Substitutions in a nanobody designed against a redoxin domain-containing protein

The target is a redoxin domain-containing protein from a Bacteroidota bacterium.

Target sequence: MKMSLITIVLSMIMFFGSTAQNTLGEIPNFILFNPDNTVFTNRNLAADRASLFVFFDVTCDHCQHAVSILSTRSKECEKLDIYLISLDNIASVNDFINKYGKDLVNRKNVIVLQDLMNQFIKNFKPNKYPSVYLYSPEKKLILHDEEDLDLEKLFTIISASKK

Starting nanobody, numbered sequentially along the chain: QVQLQESGGGLVQAGGSLRLTCALSERTSSDLFLGWFRQPPGKEREFVASLDWSDGDTHYTDSVKGRFTISRDNAENTLYLQMNSLKTEDTAVYYCAAVPLSFRPGEQKKLYWGQGTQVTVSS

All structures and binding effects described here are computed predictions, not measurements.

The first design substitutes K to P at position 109 in CDR3, where the lysine forms a backbone-to-backbone hydrogen bond with target V39. In simulations of the complex, the variant is predicted to bind far more favorably than the starting nanobody, and P109 is carried forward. Proline keeps the hydrogen bond and rests against V39, while binder Q108 and K110 gain contact with target T38. Its ring probably stiffens the loop in a shape that suits this target strand.

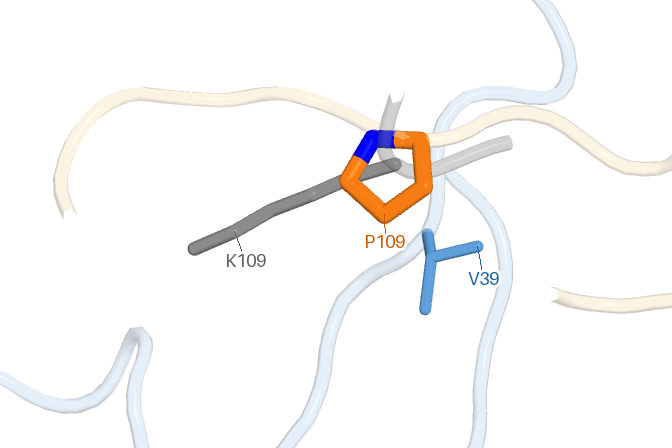
K to P at position 109 beside target V39, with the old side chain gray, the new one orange and target residues blue. Only one of the repeated predictions is pictured each time, with dashes for its possible hydrogen bonds; the text counts only contacts that most of the models share.

The next design combines V to L at position 99 with L to G at position 111, both in CDR3. V99 contacts target F33 and V39, while L111 lies against target F33 and shares a backbone hydrogen bond with target N37. Once both are introduced, the nanobody is predicted to be a much weaker binder than the best design so far. No reliable bound arrangement emerges. Leucine may crowd the site and glycine removes a hydrophobic side chain, but their effects cannot be separated.

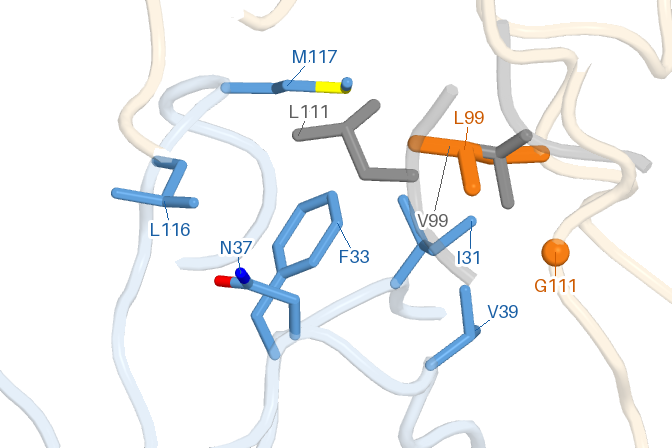
V to L at position 99 and L to G at position 111, with target I31, F33, N37, V39, L116 and M117.

G to D at position 35 alters a CDR1 residue that only grazes target M117. The substitution greatly weakens the predicted interaction relative to the best design so far. The model cannot place this variant with confidence. A likely explanation is that the space beside the methionine has little room for a side chain, particularly a charged one.

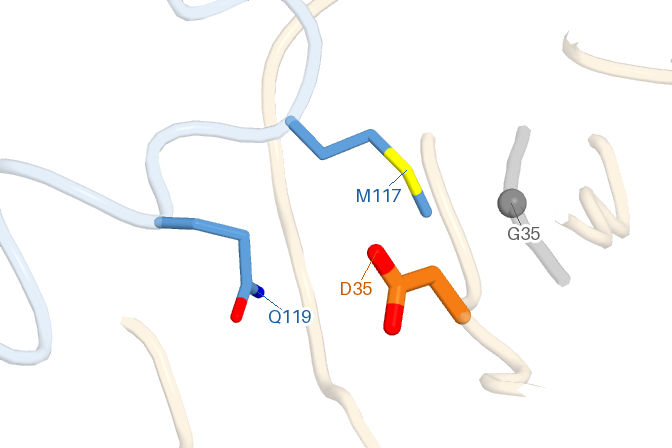
G to D at position 35, with target M117 and Q119.

In CDR2, T to R at position 58 replaces a residue in marginal contact with target K122. The variant is predicted to bind less favorably than the best design so far. Arginine is just as peripheral, so the contacts do not explain the loss, although added positive charge near the lysine could contribute.

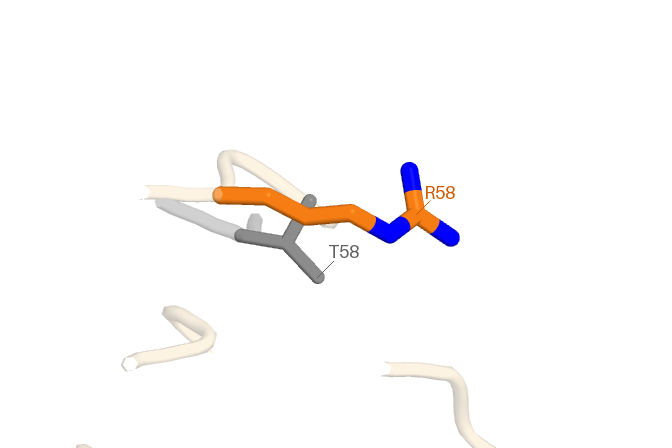
T to R at position 58, with no target residue close enough to be drawn.

One residue earlier, D to R at position 57 changes the aspartate that forms a salt bridge with target K122. With arginine in place, the nanobody becomes a much weaker binder in the prediction. Its placement on the target is uncertain. Reversing the charge presumably turns attraction to K122 into repulsion, and D57 is kept.

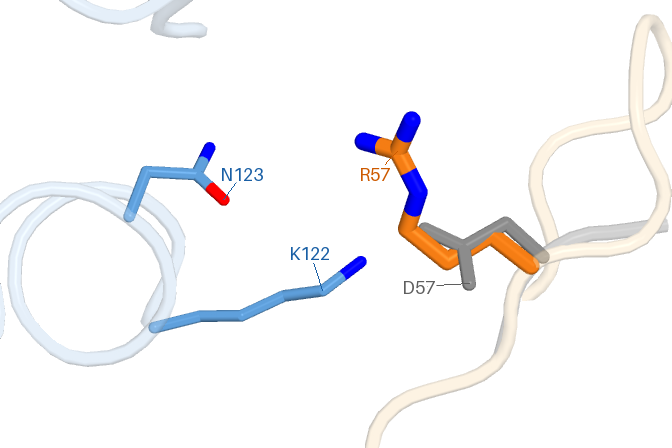
D to R at position 57, laid onto the earlier design's pose, with target K122 and N123.

F to V at position 33 shrinks a CDR1 side chain that sits against target I31, M117 and Q119. This weakens the computed interaction compared with the best design so far. Valine still reaches I31 and M117 but not Q119, and binder Q108 gains a hydrogen bond to the backbone of target V39. The smaller side chain probably covers too little of the patch for that bond to compensate.

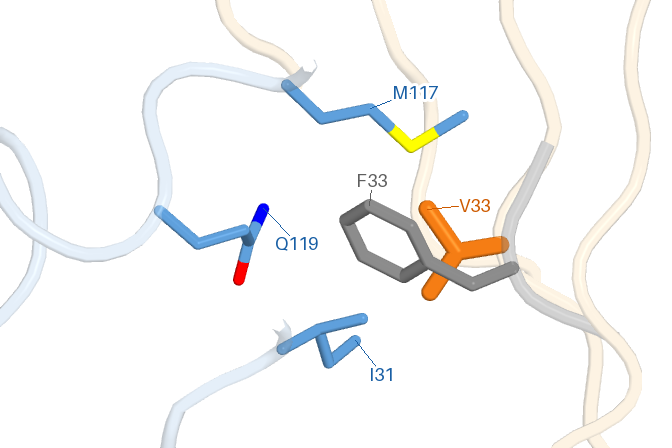
F to V at position 33, with target I31, M117 and Q119.

D to G at position 57 removes the side chain that pairs with target K122. From simulations of the complex, this variant is expected to bind less favorably than the best design so far. Glycine makes no lasting contact with the target. The penalty is smaller than with arginine, consistent with losing an attraction without adding a repulsion.

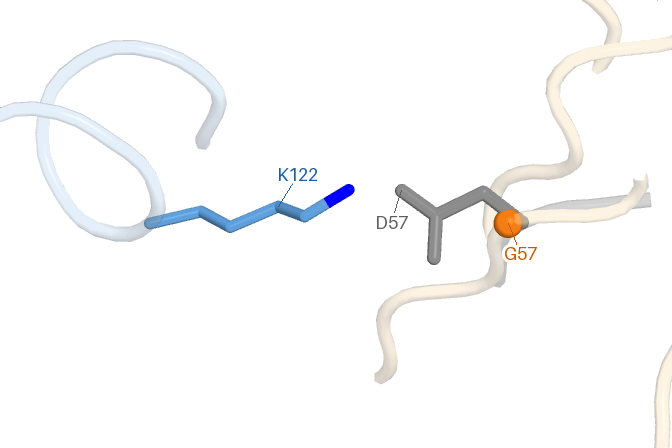
D to G at position 57, with target K122.

F to Q at position 33 puts a polar amide in place of the ring touching target I31, M117 and Q119. The nanobody is then predicted to be a far weaker binder than the best design so far. Glutamine retains only I31 and M117. Binder D55 gains a salt bridge with target K122, but binder H59 loses contact with that lysine, and binder Q108 and K110 leave target T38. Since valine costs less, the patch appears to favor hydrophobic character as well as size.

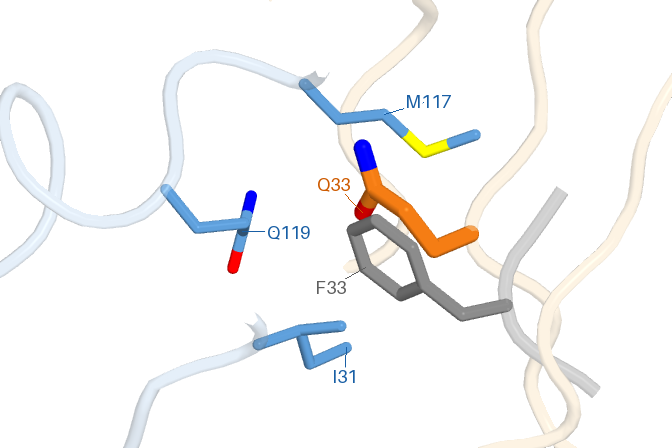
F to Q at position 33, with target I31, M117 and Q119.

Another design pairs F to G at position 33, removing the same ring, with Q to R at position 108, where the CDR3 glutamine contacts target T38. Together they greatly weaken the modelled interaction, and neither is kept. G33 only brushes target M117, R108 stays against T38, and binder D52 gains a salt bridge with target K122. The other substitutions at position 33 make the missing ring the likelier cause, though this design does not isolate it.

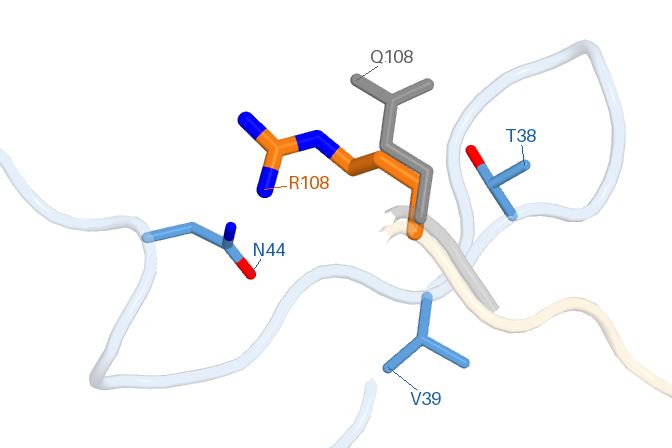
Q to R at position 108, with the old binder laid onto the new pose and target T38, V39 and N44 drawn.

L to V at position 34 shortens a CDR1 residue that has only slight contact with target M117. The variant is predicted to bind more favorably than the best design so far, and V34 joins P109 in subsequent designs. Valine makes equally little contact, but binder L101 gains a backbone hydrogen bond to target R43. The benefit may be indirect, through a small adjustment of the binding loops.

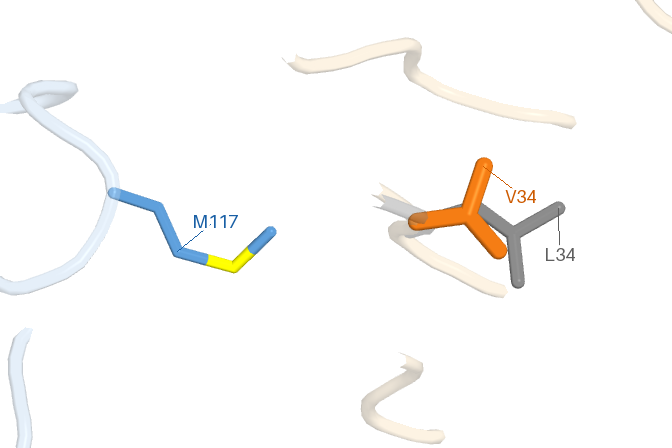
L to V at position 34, with target M117.

The following design combines G to R at position 35 with L to I at position 111. G35 lies at the edge of target M117, while L111 contacts target F33 and bonds through its backbone to target N37. Once the pair is introduced, predicted binding is much weaker than for the best design so far. No dependable complex is obtained. Crowding at position 35 would fit the aspartate result, but the branched isoleucine could also disturb the pairing with N37.

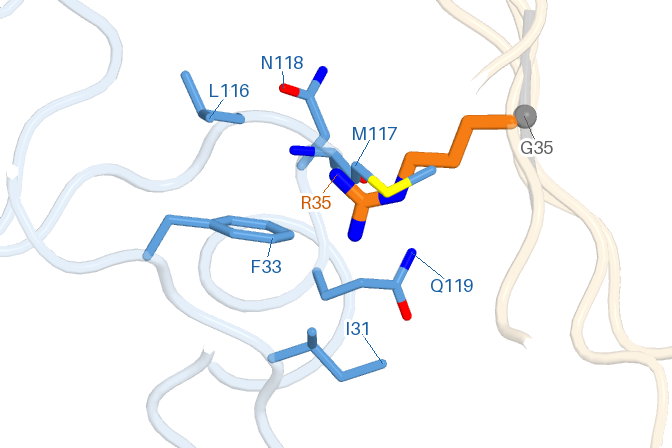
G to R at position 35, laid onto the earlier design's pose, with target I31, F33, L116, M117, N118 and Q119.

L to E at position 101 changes a CDR3 residue that rests on target I31 and makes the backbone hydrogen bond to target R43. The substitution sharply weakens the predicted interaction and is not kept. Glutamate still touches I31, but the R43 bond disappears and the nanobody shifts on the target. Binder S50 loses a hydrogen bond to target Q119, and binder H59 trades its contact with target K122 for a hydrogen bond to target N118. A carboxylate probably suits the nonpolar I31 poorly, even with an arginine nearby.

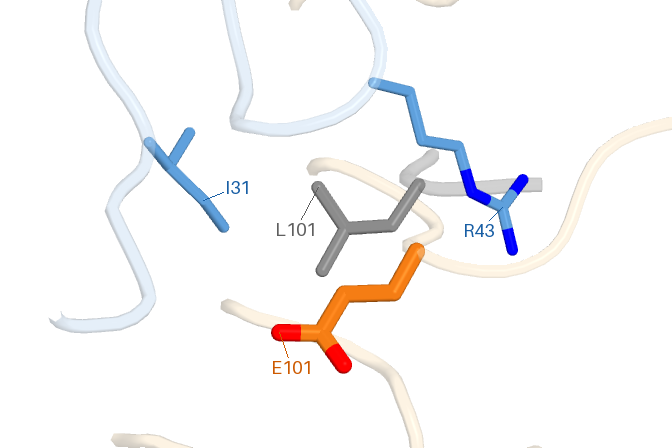
L to E at position 101, with target I31 and R43.

F to Q at position 33 is next made with V34 present, where the ring still contacts target I31, M117 and Q119. In simulations, the variant is predicted to bind far less favorably than the best design so far. Glutamine again misses Q119, and the hydrogen bonds from binder S50 to target Q119 and from binder L101 to target R43 are lost. The ring may therefore also help position the surrounding contacts.

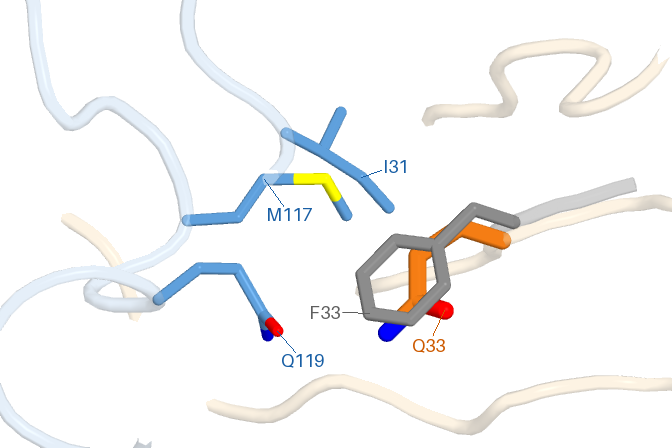
F to Q at position 33, with target I31, M117 and Q119.

A further design joins T to H at position 58 with Q to R at position 108. T58 scarcely reaches target K122, while Q108 now both touches and hydrogen-bonds to target T38. With both introduced, the nanobody is predicted to bind more tightly than the best design so far, and both are carried forward. H58 remains peripheral, whereas R108 keeps the T38 interactions and adds a salt bridge with target D36. That charge pair is a plausible source of the gain, but neither substitution is tested alone.

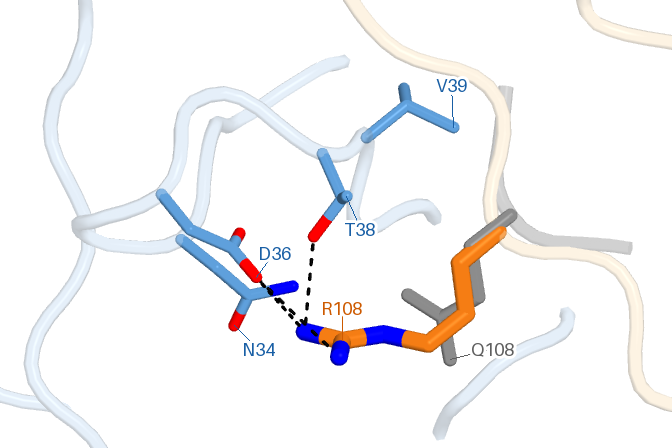
Q to R at position 108, with target N34, D36, T38 and V39.

D to S at position 57 replaces the salt-bridge partner of target K122 with a small, neutral side chain. This weakens the computed interaction relative to the best design so far. Like glycine, serine holds no stable target contact, suggesting that a hydroxyl cannot stand in for the negative charge.

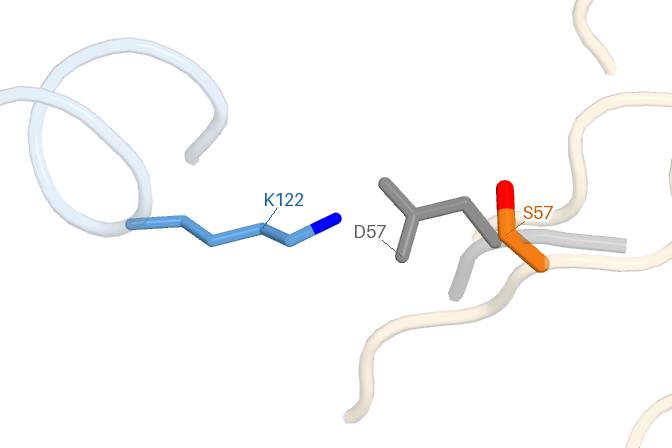
D to S at position 57, with target K122.

F to I at position 103 alters a CDR3 residue that lightly touches target V39 and R43. The computed binding of this variant is less favorable than that of the best design so far. Isoleucine has no persistent target contact. Binder E44 also loses a hydrogen bond to target N89, binder V99 leaves target V39, and binder L101 leaves target I31. The ring may support the shape of CDR3 despite contributing little directly.

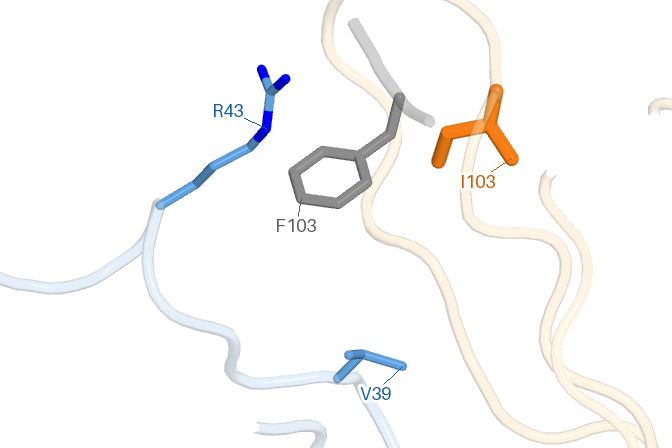
F to I at position 103, with target V39 and R43.

The best design overall carries V34, H58, R108 and P109. It has a confidently modelled interface and is predicted to bind far more favorably than the starting nanobody.

Final sequence: QVQLQESGGGLVQAGGSLRLTCALSERTSSDLFVGWFRQPPGKEREFVASLDWSDGDHHYTDSVKGRFTISRDNAENTLYLQMNSLKTEDTAVYYCAAVPLSFRPGERPKLYWGQGTQVTVSS

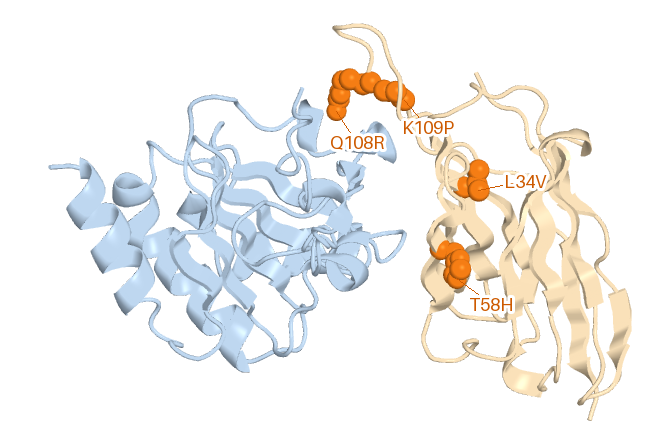
The final complex, with the target pale blue, the binder pale orange and side chains that differ from the start as orange spheres.

The predictions favor hydrophobic coverage of target I31, F33, V39, L116 and M117. In the binder, this comes from the large ring of F33, from V99, L101 and L111, and from framework F37 and F47, which are never varied. Along target residues 36 to 39, they favor backbone pairing through binder P109 and L111, with R108 reaching target D36, although its benefit is seen only together with H58. Target K122 is best matched by an acidic residue at binder position 57. Of the residues tried in supporting positions, valine is preferred at binder position 34, glycine at 35 and phenylalanine at 103. The predictions disfavor smaller or polar replacements for binder F33, charged side chains at 35, glutamate at 101, neutral or positive residues at 57, arginine at 58, and L99 combined with G111.